# Tuning a minibinder, round by round

The target is the GST C-terminal domain of probable glutathione transferase omega-2 from Caenorhabditis briggsae.

Target sequence: DPYEKVQQKLLLERLAAVAPAFYAAAQAANNPEGRDEKYAALVKAFEDAEKLLTGDFFSGKAKPGFADYLIFPNYQRVFWLSHILPNSPFSSESFPGPNFPKLAKWYRTLDSIPEVAAASQPTEMGVGF

Starting binder: NPNEAPPDEYLELVIEYVEGGRRRTAIFEADSRNELLQIIIEFMKENWDKIRSMRVRRRRRPQ

Co-folded model of the target and the binder:
């Protein structure tokens, strides 16, 4: 379906903002005066993703689709590194936190898929920090 | 500072990644969370898509 394909591409472009926002936040994290702005931008990227998630999956269907599988590693990397951010804006218990209930469910669901766990090469970073 | 390692400890970062089809390991040491972040940022600038795992653990310094 050409229309569905274009919509998925536009969705992926919107969701891609998480990675550069995280890099900017991580670069600023050692500077207390500058990091609040970058942390807010990263939170905004998560808020935008939360709004874009209108069902259980970014596919818009009952199962994860192309967009879910392509973008998940970026959110996983943010999860890893969010554990070491000074004054992190995210919750380690229900990543990304209570202000992101849809993304939190989505993350747990994707993380629990055996094929994702085997293929994604996730880290055990930050758990004992 | 709760983000700093205790004076008698350091942070060990172990990154596994793939380069040229081969599995490789990079090991770094940091004395603080802030230093650890800088190391990770620098590594990720060129290796974002190559990383397969990262681990951080506290280690004791030899006496």
């Amino acid at each position: 379906d050409p229309y569905e394909k274009v919509q998925q591409k536009l969705l992926l472009e919107r969701l891609a903002a998480v990675a550069p926002a995280f890099y900017a936040a991580a670069q600023a994290a050692n500077n207390p005066e500058g990091r609040d702005e970058k942390y807010a931008a990263l939170v905004k990227a998560f808020e935008d993703a939360e709004k874009l998630l209108t069902g259980d999956f970014f596919s818009g269907k009952a199962k994860p689709g192309f967009a879910d599988y392509l973008i998940f590693p970026n959110y996983q990397r943010v999860f890893w590194l969010s554990h070491i951010l000074p004054n992190s804006p995210f919750s380690s218990e229900s990543f990304p936190g209570p202000n992101f209930p849809k993304l939190a469910k989505w993350y747990r669901t994707l993380d629990s898929i055996p094929e994702v766990a085997a293929a994604s090469q996730p880290t055990e970073m930050g758990v004992g920090f | 500072n709760p983000n700093e390692a205790p004076p008698d400890e350091y942070l060990e970062l172990v990154i596994e990644y793939v380069e040229g089809g081969r599995r490789r390991t990079a090991i770094f040491e940091a004395d603080s969370r802030n230093e650890l972040l800088q190391i990770i940022i620098e590594f990720m600038k060129e290796n974002w898509d190559k990383i397969r795992s990262m681990r951080v653990r506290r280690r004791r310094r030899p006496q």

All structures and mutation effects described here come from computer predictions, not measurements.

## Round 1: R23L, L36V, R52Y

On the binder's strands, R23 and R52 graze target Q121, while L36 in helix 1 rests against target I84. As for these mutations, the binder ends up with weaker predicted binding, so the parent sequence stays. The variant cannot be placed reliably, and no single mutation can be blamed.

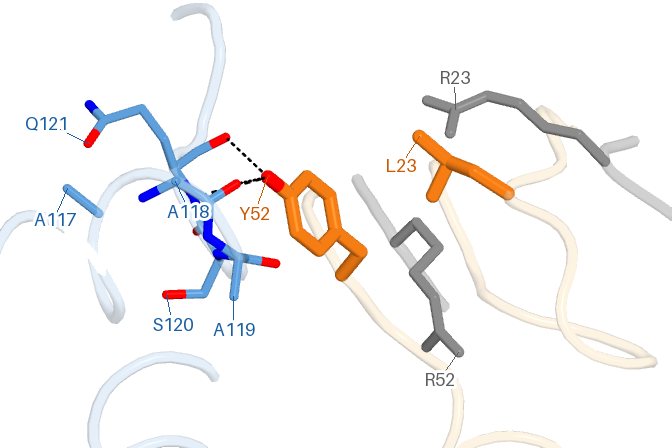
R52Y and R23L near target A117 to Q121, with old side chains gray, new ones orange and target residues blue. Each close-up shows one of several predicted models, with close polar atoms joined by dashes; the discussion ignores those that don't recur across predictions.

## Round 2: R58V

Binder R58, on strand 3, brushes target G128 and F129. R58V is worth a look, because it hardly moves predicted binding. Its pose is uncertain and it is not kept, but the arginine appears dispensable.

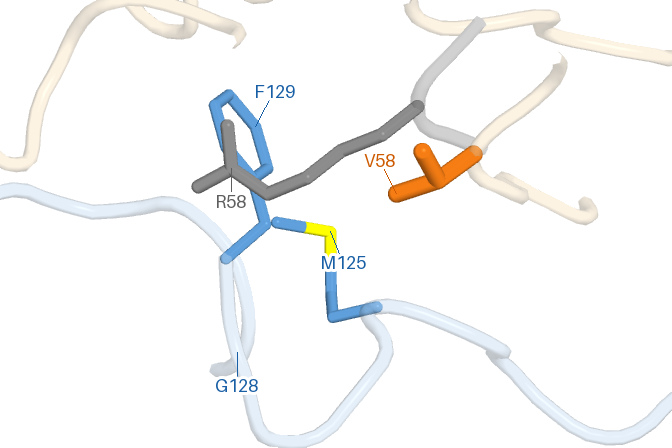
R58V with target M125, G128 and F129.

## Round 3: W48Y

Binder W48, in helix 1, lies against target Y23, N74 and R77. Benchmarked against the parent sequence, W48Y ranks about equally for predicted binding. The tyrosine meets target A19 and R77 and hydrogen-bonds to N74 and, through the backbone, R77, while binder V56 loses target M125. Another aromatic hydrogen-bond donor apparently serves here, though W48 stays.

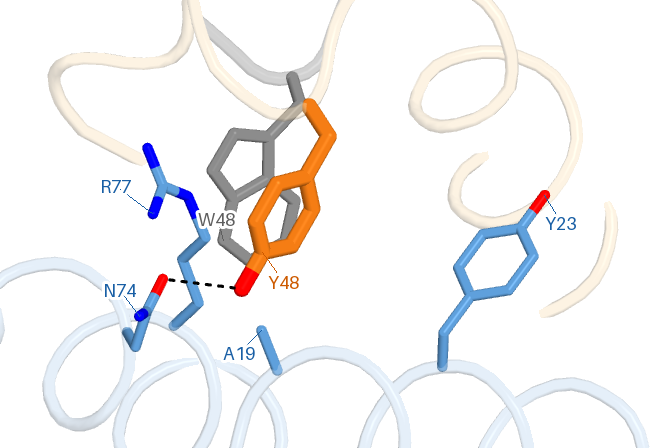
W48Y with target A19, Y23, N74 and R77.

## Round 4: R58L

Leucine now replaces binder R58, which only skims target G128 and F129. If R58L is introduced, binding is expected to stay about the same. No dependable pose emerges, and the parent sequence stands. Hydrophobic side chains seem to gain little at this edge.

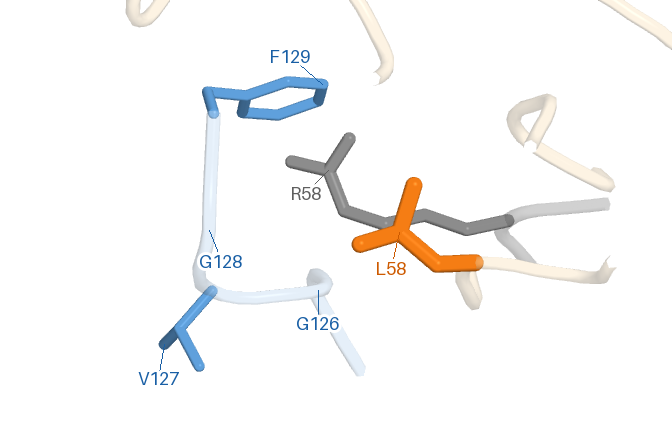
R58L beside target G126 to F129.

## Round 5: N34S, K50R, V56L

In binder helix 1, N34 contacts target N30, with a backbone hydrogen bond, and K50 has no lasting partner. On strand 3, V56 touches target M125. With these mutations in place, predicted binding rises sharply, and the variant becomes the parent sequence.

L56 reaches target I84, M125 and F129, S34 grazes target N30 and P86, and R50 stays free. Binder L37 gains target A26, while binder L11, I40 and M44 lose contacts. The longer leucine plausibly fills a hydrophobic patch better, though this round does not isolate it.

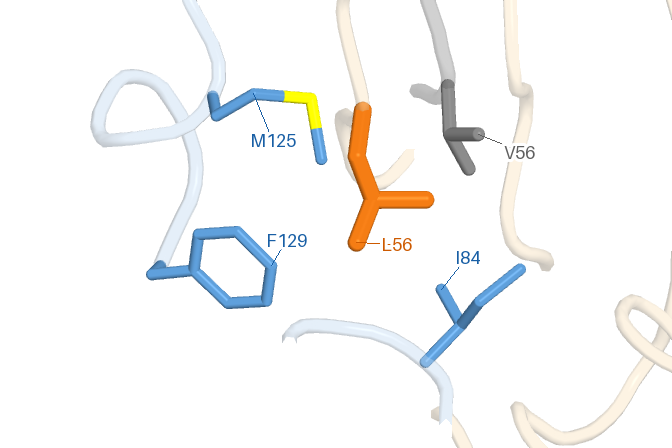
V56L with target I84, M125 and F129.

## Round 6: R33E, M44F, L56K

The binder's helical R33 and M44 touch target I84 and L81 respectively, and its L56 spans target I84, M125 and F129. As for this trio, the binder ends up binding far worse in the prediction, so it is dropped. There is no trustworthy pose, but charged lysine in an oily patch is one likely cost.

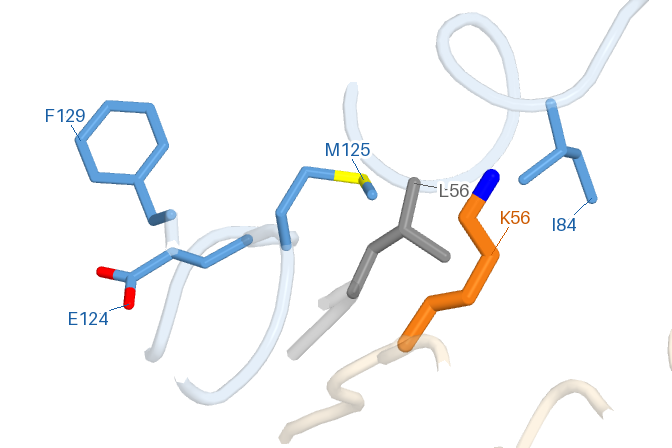
L56K with target I84, E124, M125 and F129.

## Round 7: I41K, I51V

Binder I41, in helix 1, meets target A26 and Q27. Loop residue I51 touches target W80 and forms a backbone hydrogen bond with target R77. This pair is instructive, because it severely impairs predicted binding. The variant lacks a reliable pose and is discarded. Burying lysine may be costly, and valine may reach target W80 less well.

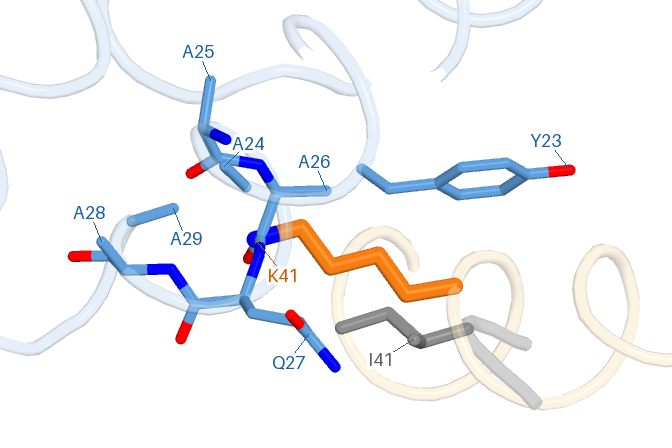
I41K overlaid on the earlier design's pose, beside target Y23 to A29.

## Round 8: W48P, L56V

Binder W48 now nestles among target A19, Y23, N74, R77, V78 and L81, while binder L56 covers target I84, M125 and F129. Against the parent sequence, this variant ranks far lower for predicted binding and is set aside. Its placement is unresolved. Proline removes the aromatic ring and may distort the helix, while valine shortens the strand's reach.

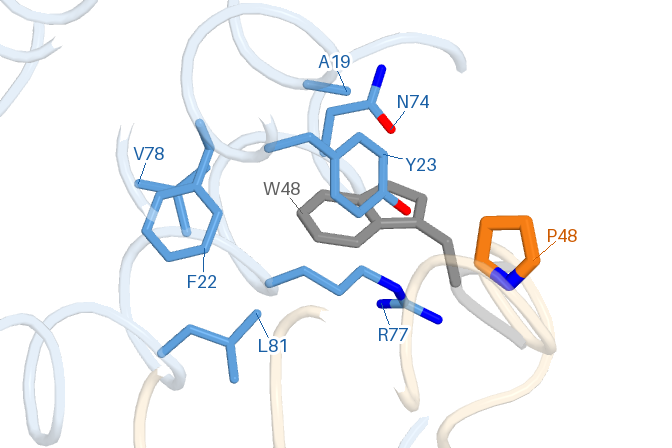
W48P overlaid on the earlier design's pose, among target residues including Y23, N74, R77 and L81.

## Round 9: D49K

Binder D49, late in helix 1, makes glancing contact with target R77. If D49K is introduced, binding is predicted to weaken, so D49 stays. The lysine also just grazes R77. Binder R33 gains a hydrogen bond to the target H83 backbone, and binder L37 loses target L85. Charge attraction to target R77 may have turned into repulsion.

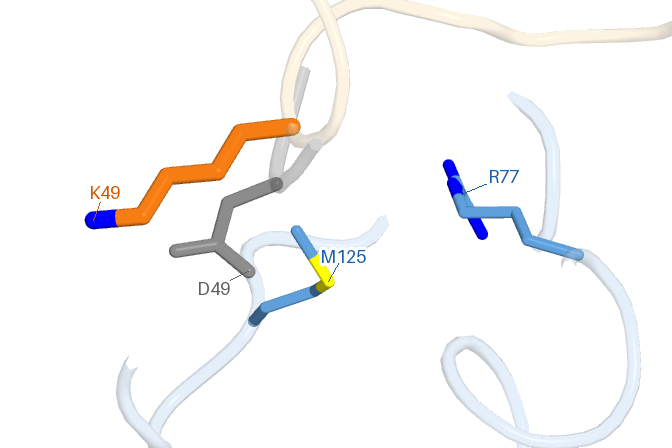
D49K with target R77 and M125.

## Round 10: L37A, I51R

The binder's helical L37 sits against target A26, I84 and L85, and its I51 engages target R77 and W80. With both mutations in place, predicted binding falls steeply, and neither is kept. The pose is undetermined, but alanine probably leaves a gap, and arginine brings charge near target R77.

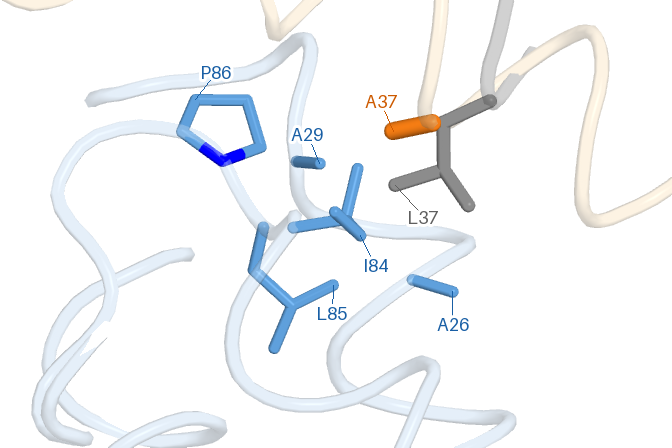
L37A with target A26, A29, I84, L85 and P86.

## Round 11: L56V, R58V

On binder strand 3, L56 contacts target I84, M125 and F129, while R58 has no consistent partner. As for this pair, the binder ends up with poorer predicted binding, and the parent sequence remains.

The pose shifts: V56 touches target M125 and V127, and V58 brushes target G128. Binder A5, L11 and I40 gain contacts, while R33, L37 and W48 lose some. Since R58V alone is neutral in round 2, losing leucine is the likelier cause.

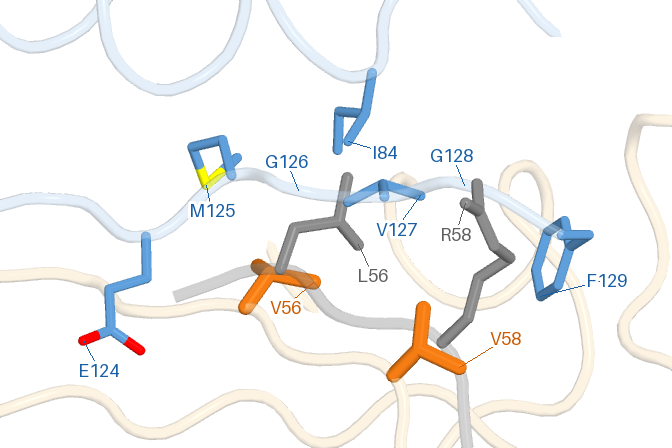
L56V and R58V with target I84 and E124 to F129.

## Round 12: I40V, R52L

Binder I40, in helix 1, leans on target I84. On strand 3, R52 contacts target Q121, with a hydrogen bond between their backbones. These mutations are worth a look, because they improve predicted binding, and both enter the parent sequence.

V40 and L52 only skim target I84 and W80 respectively, while binder E42 gains a hydrogen bond to target Y23. The contacts do not clearly explain the gain.

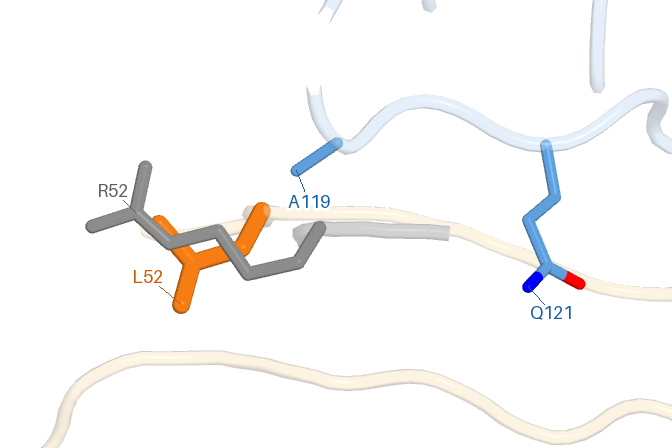
R52L with target A119 and Q121.

## Round 13: L13A, L37F, W48H

Binder L13, on strand 1, grazes target I84. Binder L37 meets target A26, I84 and L85, and binder W48 fills the site around target N74 and R77. Benchmarked against the parent sequence, the variant ranks far lower for predicted binding and is dropped. Without a credible pose, crowding by phenylalanine and underfilling by histidine remain guesses.

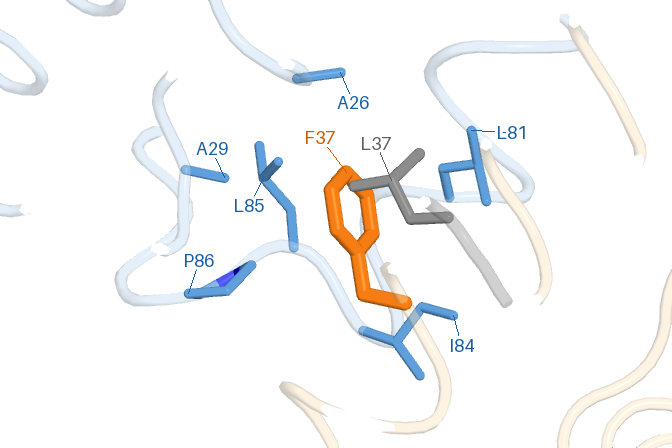
L37F among target residues including A26, I84 and L85.

## Round 14: I51R, M54Q

Binder I51 adjoins target R77 and W80, and binder M54, on strand 3, lies against target W80 and L81. If both mutations are introduced, binding is expected to weaken greatly, so neither carries forward. No firm pose results, but polar side chains probably suit the target's W80 and L81 surface poorly.

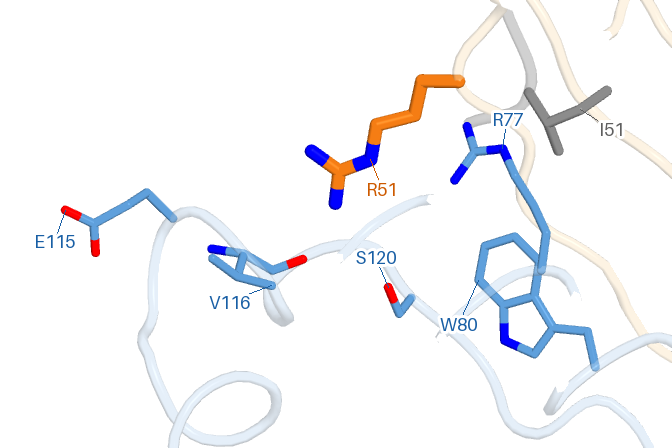
I51R overlaid on the earlier design's pose, near target residues including R77 and W80.

## Round 15: L36F

The binder's helical L36 rests on target I84. With L36F in place, predicted binding falls sharply, so leucine stays. Phenylalanine scarcely reaches I84, though binder V40 gains that contact. Binder L37 loses target L85, and binder Q38 and E42 lose hydrogen bonds to target A26 and Y23. The bulky ring may disturb how the helix sits.

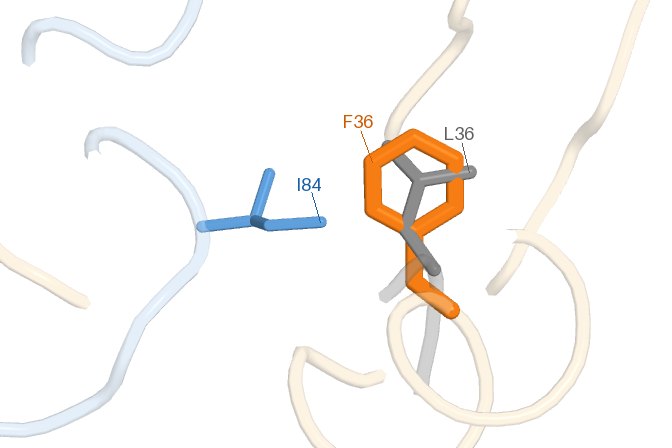
L36F beside target I84.

## Round 16: L36Y, M44F, M54I

Binder L36 touches target I84, binder M44 touches target L81, and binder M54 meets target W80 and L81. As for this combination, the binder ends up with far weaker predicted binding, and the parent sequence stands. The pose is unclear. Round 15 makes the ring at position 36 a suspect, though either methionine replacement could contribute.

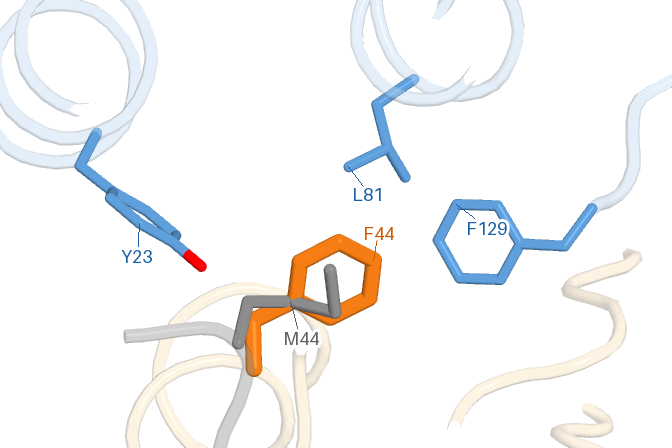
M44F with target Y23, L81 and F129.

## Round 17: I41M

The binder's helical I41 contacts target Y23, A26 and Q27. I41M merits attention, because it improves predicted binding, and it is kept. Methionine lies against target F22, Y23 and A26, suggesting that a flexible, unbranched chain fits these rings better. Target Y23 trades binder E42 and K45 for contact with W48 and a backbone hydrogen bond with M44. Binder V40 settles against target I84.

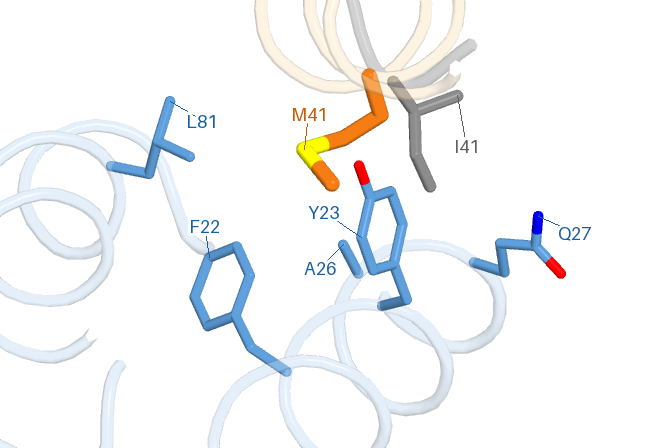
I41M with target F22, Y23, A26, Q27 and L81.

## What this target wants

The best design carries N34S, I40V, I41M, K50R, R52L and V56L. It is predicted to bind far better than the start, with a confidently modelled interface.

Final binder: NPNEAPPDEYLELVIEYVEGGRRRTAIFEADSRSELLQIVMEFMKENWDRILSMRLRRRRRPQ

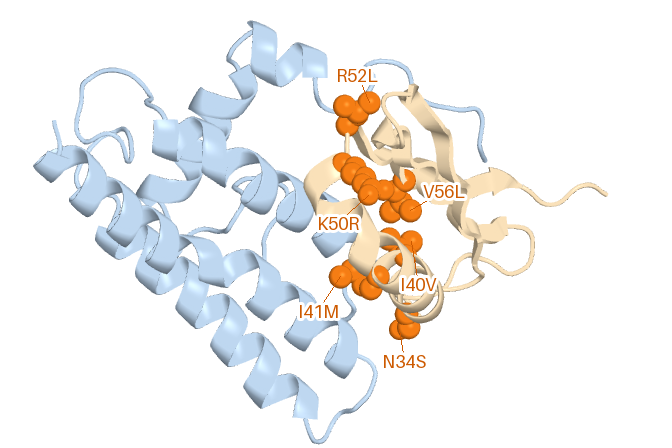
The final complex, with the target pale blue, the binder pale orange and side chains changed from the start as orange spheres.

The predictions favor a hydrophobic face on binder helix 1: L36, L37 and V40 against target I84, with flexible M41 beside target F22 and Y23 and M44 on target L81. Binder position 48 suits an aromatic residue that can hydrogen-bond to target N74, and aspartate is preferred to lysine at 49. Beyond the helix, they favor nonpolar I51 and M54 against target W80, and probably leucine over valine at 56. Binder position 58 appears tolerant.

The predictions disfavor phenylalanine at binder position 36. Charged or polar replacements at 41, 51, 54 and 56, resizing L37, phenylalanine at 44, and proline or histidine at 48 also look risky, although each appears only alongside other mutations.